# Side-chain swaps in a minibinder against a DUF5082 protein

The starting design is a 67-residue minibinder that lays two helices along the helices of its target, a DUF5082 domain-containing protein from Bacillaceae.

Target sequence: MTSIRQLNAQKVTVLRGIADKKNSISSLEEKISRLQTAATRLTASISALESTQQAIENLTVDLGRWRGEEKSEFEENYSDYQESTRAYLSKTENAKDAIDQDIKRYEAQMATSTTSLMNLESSLASIEWQIRQADMEGVR

Starting design: MNEEQLEEVVKEYEILVEIIEKLVRFLVRVHGMTSKVVELMKLIQKLLDAFQELIDILEKLVEDQQS

Backbone model:
């Protein structure tokens, strides 16, 4: 009554812990996968943006290089464009760095959760062995 | 990646769009709708599409982190 009953209660608690850790690991895996996909797409988009920006700069310089008094207005607008593009890319690179840091943080959490799951599974195996021993003694 | 970082990217995008529109209007006024100005407008649209894609990626990530 007492020992087998206590072992069965411990088993239920450990099984719930295992399920919770498996759900946490699955959730972390999904978060990491989405962040990795986003980081890859962001890197590709930044690269495409930089290539397109260079093409725009080459073409725009040709269009504006020979204008007299309108040259000052062009140079002011073009300087604003260059400065604003740099600011946008800088913020985007900061966002990319933050995504990389989030990935590292979730990877560490997953390693910790994986270790906890392994410990719970070992506890379950021990509890199940103890239940089998108690049952064999009760069957005579 | 948090909502403040997303807001900074969106703010810079909005500023950049206004500056690009001003630059394009200047070039159309000075040169007219020449083949080079039309080519530039196509490159600018490609650039704006890439900016919007970057913002969409970041918005999705911030939304997912809050769910």
């Amino acid at each position: 009554m007492t020992s087998i009953r206590q072992l069965n209660a411990q088993k239920v608690t450990v099984l719930r812990g295992i399920a919770d850790k498996k759900n946490s690991i699955s959730s972390l895996e999904e978060k990491i996968s989405r962040l990795q996909t986003a980081a890859t797409r962001l890197t590709a988009s930044i690269s495409a943006l930089e290539s397109t920006q260079q093409a725009i700069e080459n073409l725009t310089v040709d269009l504006g290089r020979w204008r007299g008094e309108e040259k000052s207005e062009f140079e002011e607008n073009y300087s604003d464009y260059q400065e604003s593009t740099r600011a946008y890319l800088s913020k985007t690179e900061n966002a990319k760095d933050a995504i990389d840091q989030d990935i590292k943080r979730y990877e560490a959490q997953m390693a910790t959760s994986t270790t906890s799951l392994m410990n719970l599974e070992s506890s379950l195996a021990s509890i199940e062995w103890q239940i089998r021993q108690a049952d064999m003694e009760g069957v005579r | 990646m948090n909502e403040e970082q997303l807001e900074e990217v969106v703010k810079e995008y909005e500023i950049l769009v206004e500056i690009i529109e001003k630059l394009v209007r200047f070039l159309v006024r000075v040169h007219g709708m020449t083949s080079k100005v039309v080519e530039l407008m196509k490159l600018i649209q490609k650039l704006l599409d890439a900016f919007q894609e970057l913002i969409d990626i970041l918005e999705k990530l911030v939304e997912d982190q809050q769910s």

The binder's first helix follows an aromatic strip formed by the target's Phe74, Tyr78, Tyr81 and Tyr88. Its second runs back along the target's Leu59, Ile56, Leu49 and Leu42 toward Arg34. All structures and binding changes here are computational predictions, not experimental observations. Each mutant is made from, and compared with, the parent, meaning the best design so far.

1. The first mutant has threonine in place of Glu53, on the second helix, and computed binding goes up. Glutamate forms a salt bridge with the target's Arg41, whereas threonine simply rests against it. An exposed ion pair may barely repay the cost of shedding water, which could let a small neutral residue do better. This mutant becomes the parent.

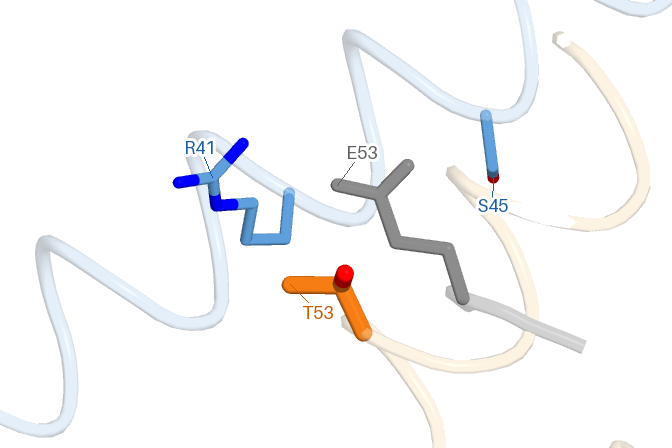
Threonine (orange) in place of Glu53 (gray), with the target's Arg41 and Ser45 in blue. Only one of the repeated predictions is pictured each time, with dashes for its possible hydrogen bonds; a bond that most other predictions lack is treated as absent in the text.

2. With phenylalanine in place of Glu12, on the first helix, computed binding goes down sharply. Glutamate lies against the target's Ala87, Tyr88 and Lys91. In the mutant, the binder sits differently and phenylalanine finds no lasting partner. With the whole arrangement changed, the loss is hard to trace to any one contact.

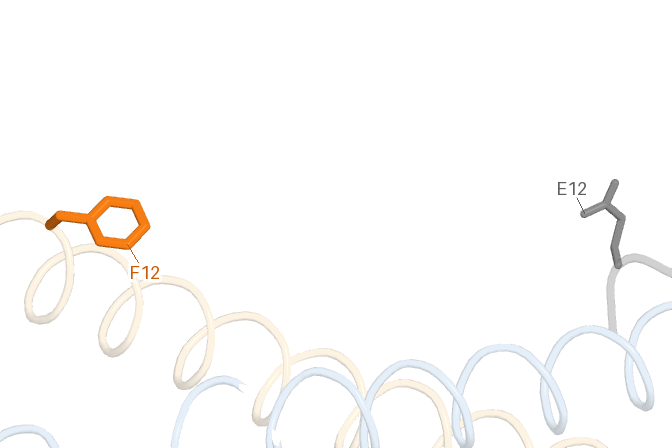
Phenylalanine in place of Glu12, with the old binder laid onto the new pose and no target residue close enough to draw.

3. Leucine in place of Val37 and tryptophan in place of Leu58 send computed binding far down. On the parent's second helix, Val37 touches the target's Leu59, and Leu58 grazes its Ala38 and Ile99. Neither replacement stays in contact, and the binder docks differently. Added bulk may keep the helix from seating, though either swap could be responsible.

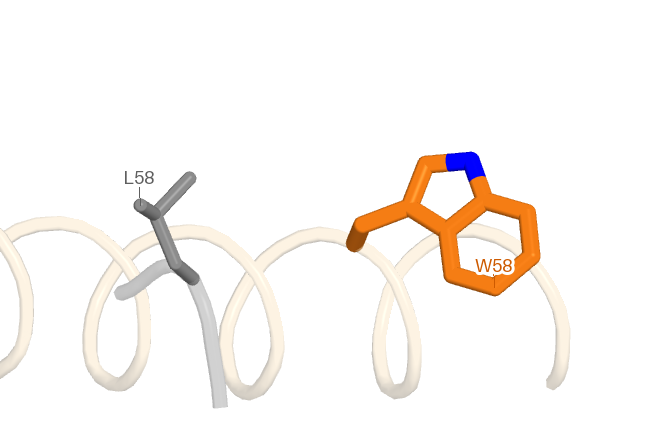
Tryptophan in place of Leu58, with the old binder overlaid on the new pose and no target residue within drawing range.

4. This mutant has glutamine in place of Leu43 and valine in place of Leu47, midway along the second helix. Computed binding goes down. Leu43 rests on the target's Ser51, while glutamine only brushes that area. Valine still meets the target's Ala48 but falls short of its Leu49. Both swaps remove nonpolar surface, a plausible reason for the loss.

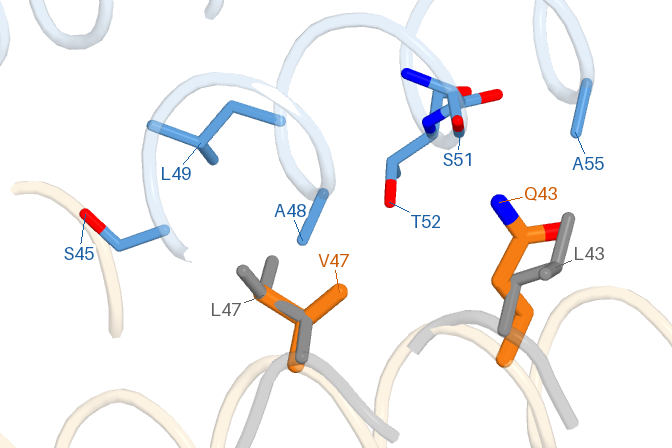
Valine in place of Leu47 and glutamine in place of Leu43, near the target's Ala48, Leu49, Ser51 and Thr52.

5. Methionine in place of Leu23 and arginine in place of Phe26 leave computed binding about level. Methionine stays among the target's Phe74 and Tyr81, and arginine forms a hydrogen bond with its Asn77 and a salt bridge with its Glu73. However, the binder's Arg29 loses its own bridge to that glutamate, so the new pairing may merely replace an old one.

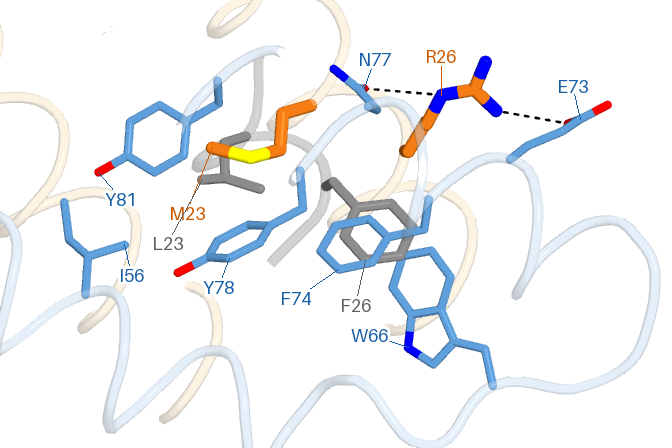
Arginine in place of Phe26 and methionine in place of Leu23, with the target's Glu73, Phe74, Asn77 and Tyr81.

6. Next come tryptophan in place of Glu12 and serine in place of Phe26, and computed binding hardly moves. Tryptophan keeps the target's Ala87, Tyr88 and Lys91 and adds its Ser84, so position 12 can house a large ring despite the phenylalanine result. Serine loses touch with the target's Glu70 and Glu73. A gain and a loss may be cancelling.

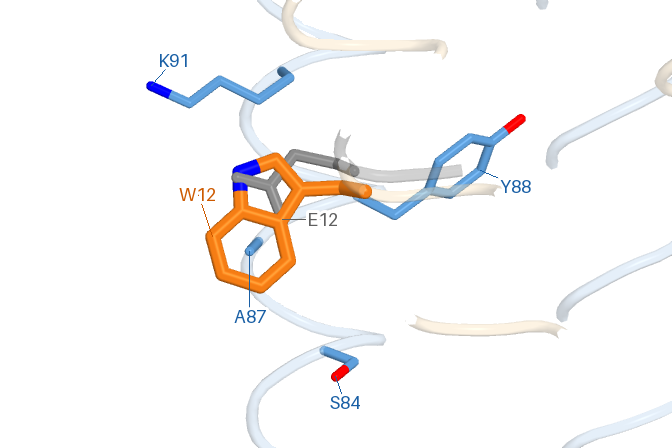
Tryptophan in place of Glu12, beside the target's Ser84, Ala87, Tyr88 and Lys91.

7. With lysine in place of Ile15 and alanine in place of Leu54, computed binding holds steady. Position 15 only skims the target's Ser84 with either side chain, probably leaving the new charge in water. Alanine gives up the target's Arg41 but retains its Leu42, suggesting that the full length of leucine is dispensable here.

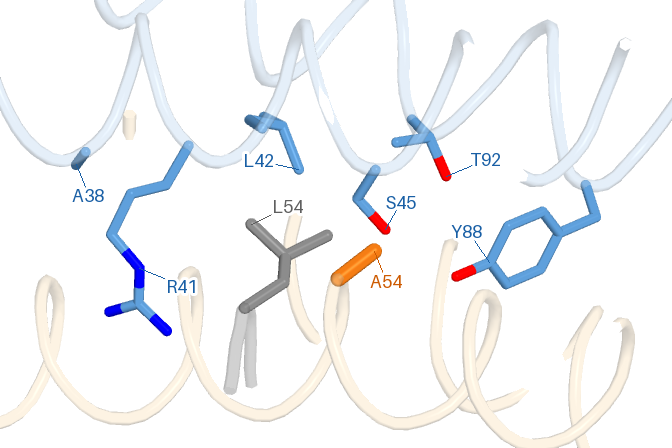
Alanine in place of Leu54, with the target's Ala38, Arg41, Leu42 and Ser45.

8. Arginine in place of Glu8, early in the first helix, brings computed binding down. Both side chains lie against the target's Lys91, so the likely difference is charge: a negative neighbor suits lysine, while a positive one repels it.

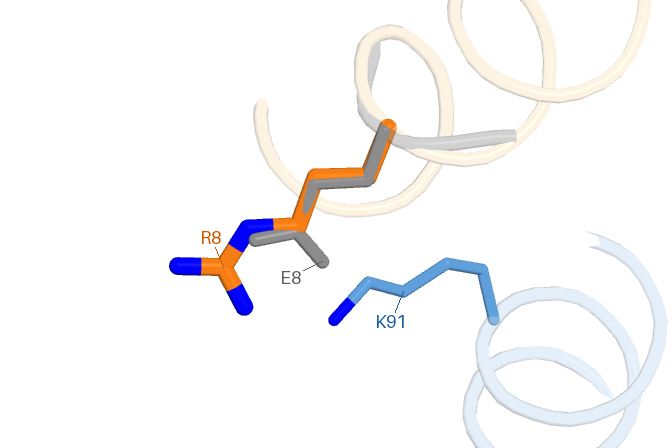
Arginine in place of Glu8, next to the target's Lys91.

9. Histidine in place of Leu43 makes no real difference to computed binding. The ring keeps the target's Ser51, reaches its Thr52 and Ala55, and adds a backbone hydrogen bond with that threonine. The cost of partly burying a more polar side chain may offset the extra contact.

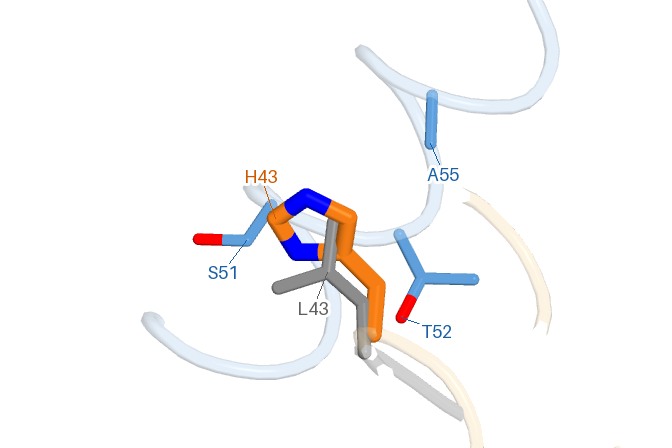
Histidine in place of Leu43, by the target's Ser51, Thr52 and Ala55.

10. With valine in place of Ile19, midway along the first helix, computed binding is essentially unchanged. Both branched, nonpolar residues touch the target's Asp80 and Tyr81, and valine also meets its Ser84. The extra carbon of isoleucine seems to contribute little.

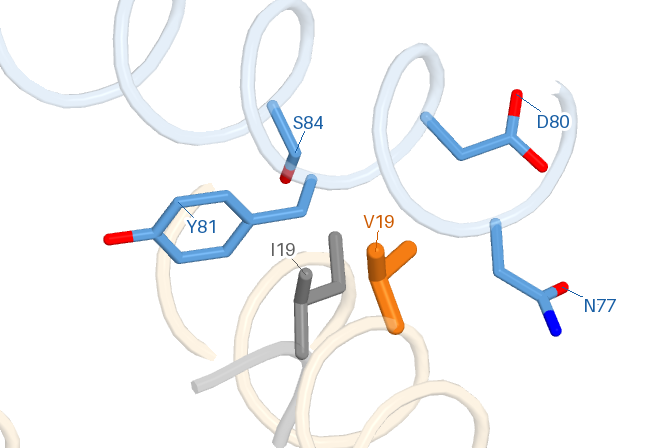
Valine in place of Ile19, near the target's Asp80, Tyr81 and Ser84.

11. This mutant combines glutamate in place of Gln5 with serine in place of Leu23. Computed binding goes down steeply. Position 5 stays at the fringe, near the target's Ala98. Leu23, however, nestles among the target's Ile56, Phe74 and Tyr81, whereas serine only grazes its Asn77. An unfilled hydrophobic pocket is a plausible cause, although neither swap is tested alone.

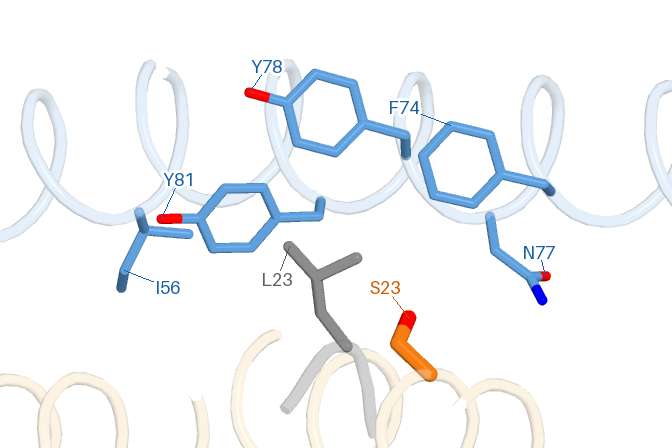
Serine in place of Leu23, with the target's Ile56, Phe74, Asn77 and Tyr81.

12. Asparagine in place of Leu16 and tryptophan in place of Lys36 keep computed binding about where it is. Asparagine trades leucine's contacts with the target's Leu49, Tyr81 and Tyr88 for hydrogen bonds to its Ser84 and Thr85. Tryptophan covers the target's Leu63 as well as Leu59. These additions may make up for the lost packing.

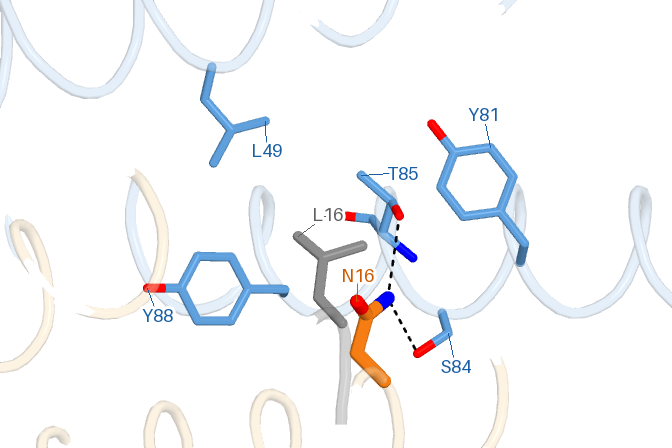
Asparagine in place of Leu16, among the target's Tyr81, Ser84, Thr85 and Tyr88.

13. With phenylalanine in place of Asp64, near the end of the second helix, computed binding goes down by a wide margin. Aspartate forms a salt bridge with the target's Arg34. The uncharged ring holds on to nothing, and the binder takes up another position. The ion pair may help keep this parent in register.

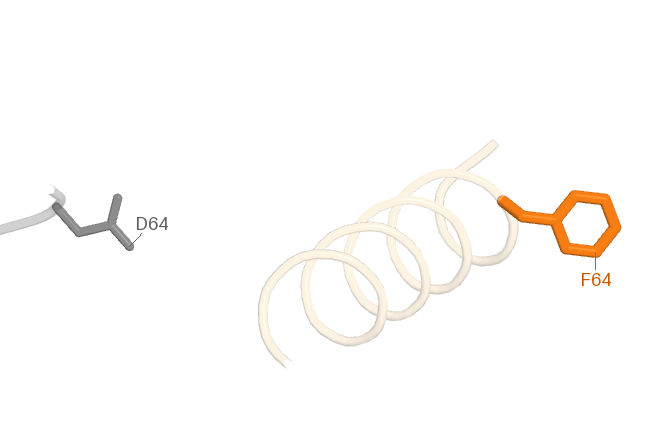
Phenylalanine in place of Asp64, with the old binder superposed on the new pose and no target residue near enough to show.

14. Here the swaps are isoleucine in place of Phe26 and phenylalanine in place of Leu61, and computed binding goes down. Isoleucine loses the target's Glu70, while the new ring loses its Arg34 but keeps Leu35 and Ile99. Other swaps at position 26 are tolerated, which hints at crowding around position 61 without establishing it.

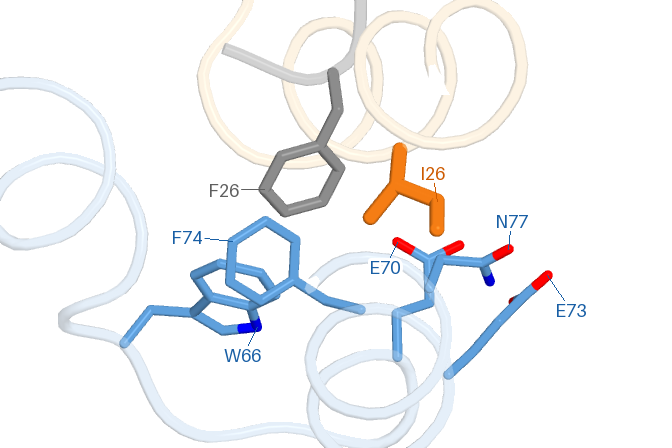
Isoleucine in place of Phe26, with the target's Trp66, Glu70, Glu73 and Phe74.

15. Arginine in place of Ile19 is paired with alanine in place of Leu54. Computed binding goes up. Arginine keeps the target's Asp80 and Tyr81 as neighbors and adds a salt bridge to its Glu83, plus hydrogen bonds to its Ser84 and the Asp80 backbone. Alanine touches the target's Ala38 along with Arg41 and Leu42. A long, positive side chain should suit the acidic patch, and the alanine brings no gain alongside lysine in mutant 7, but neither swap is isolated. Both pass into the new parent.

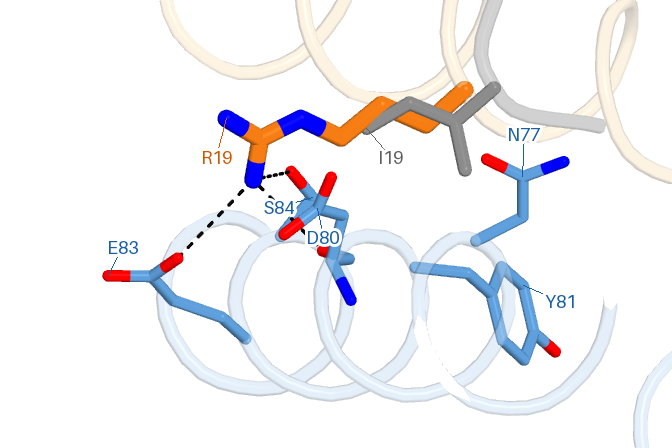
Arginine in place of Ile19, beside the target's Asp80, Tyr81, Glu83 and Ser84.

16. With glycine in place of Phe51 and valine in place of Leu61, computed binding goes up. The phenylalanine ring lies against the target's Leu42 and Tyr88, whereas glycine offers a backbone hydrogen bond to that tyrosine. Valine keeps the target's Leu35 and exchanges Arg34 for Ile99. The binder shifts, bringing its Val9 onto the target's Tyr88 and drawing its Leu16 away. Glycine usually destabilizes a helix, but together the smaller residues may let the surfaces settle more comfortably. Both swaps are carried forward.

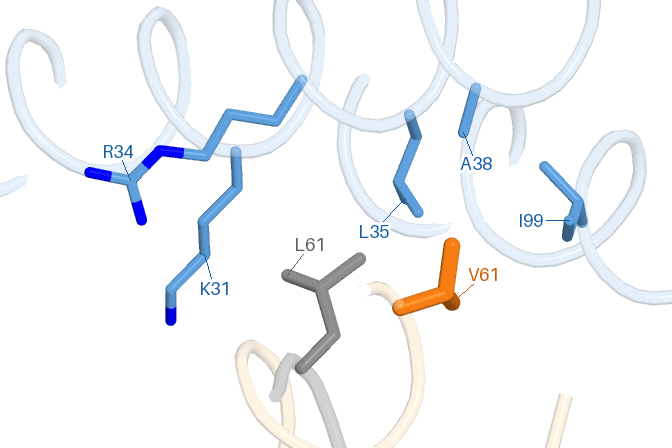
Valine in place of Leu61, near the target's Arg34, Leu35, Ala38 and Ile99.

17. Methionine in place of Val9 and asparagine in place of Lys36 leave computed binding much the same. Methionine retains the target's Tyr88 and Lys91 and extends to its Thr92. Asparagine gives up lysine's salt bridge to the target's Asp62 and its contact with Leu63. The effects may balance, and the parent stays.

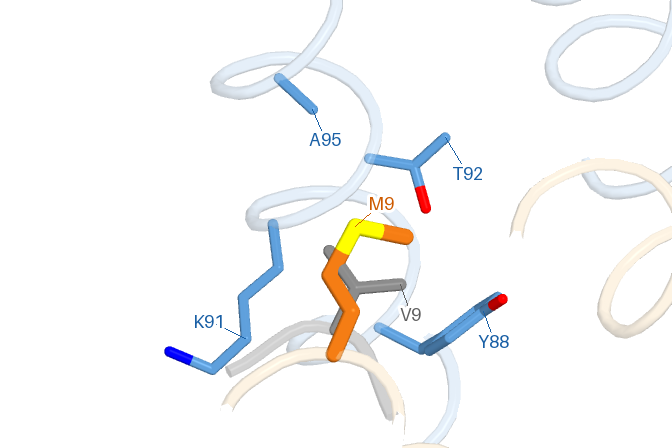
Methionine in place of Val9, with the target's Tyr88, Lys91 and Thr92.

18. Given leucine in place of Ile20 and tryptophan in place of Leu58, computed binding goes down. Position 20 touches the target's Tyr81 either way. Tryptophan keeps the target's Ala95 but trades its Leu42 for Ile99, and the binder shifts, with its Met1 leaving the target's Ala95 and Ala98. Both mutants carrying this tryptophan lose ground, suggesting that it is too bulky, though each includes another swap.

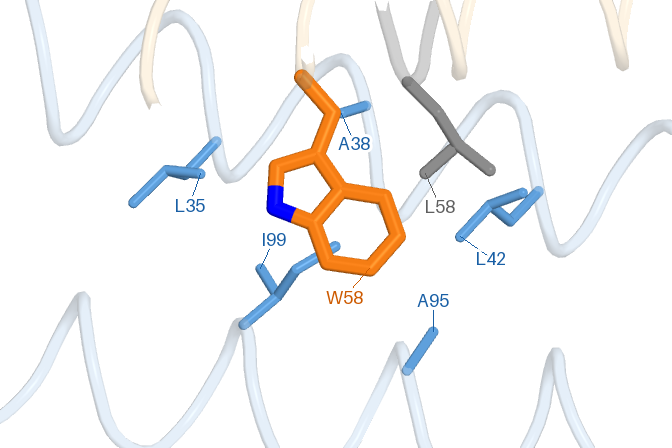
Tryptophan in place of Leu58, among the target's Leu42, Ala95 and Ile99.

The best design overall is mutant 16, whose computed binding is far above that of the start. It carries arginine in place of Ile19, glycine in place of Phe51, threonine in place of Glu53, alanine in place of Leu54 and valine in place of Leu61.

Final design: MNEEQLEEVVKEYEILVERIEKLVRFLVRVHGMTSKVVELMKLIQKLLDAGQTAIDILEKVVEDQQS

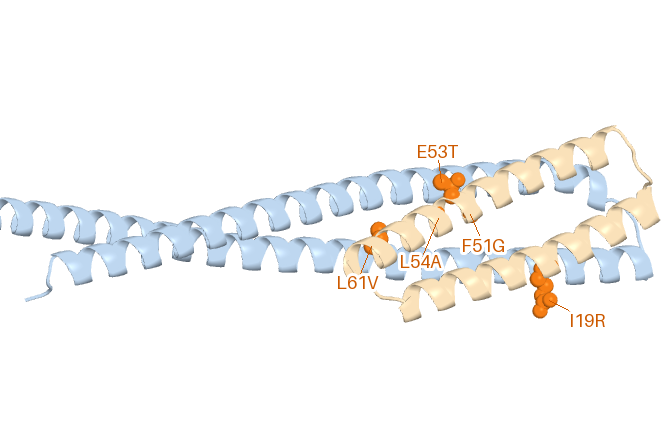
The final complex, with the target in pale blue, the binder in pale orange and side chains that differ from the start as orange spheres.

Against this target, the predictions favor a nonpolar center. The binder's Leu16, Ile20, Leu23, Phe26 and Leu27 cover the target's aromatic strip, while the binder's Leu40, Leu43 and Leu47 gather around the target's Ile56. Position 23 appears to need a sizable hydrophobic residue such as leucine or methionine. Positions 16 and 26 accept some polar replacements in paired swaps, and position 43 accepts histidine.

Along the later part of the second helix, the predictions favor modest size: glycine at 51, threonine at 53, alanine at 54 and valine at 61, with leucine retained at 58. The binder's Thr53 and Ala54 make no notable contact in the final model, so any benefit may lie in leaving room.

At the edges, the predictions favor complementary charge, with the binder's Glu8 near the target's Lys91 and its Arg19 near the target's Asp80, although the bridge to the target's Glu83 is absent from the final model. They argue against arginine at 8 and phenylalanine at 12 or 64. On the less certain evidence of paired swaps, they also argue against large rings at 58 or 61, serine at 23, and stripping nonpolar surface from 43 and 47 together.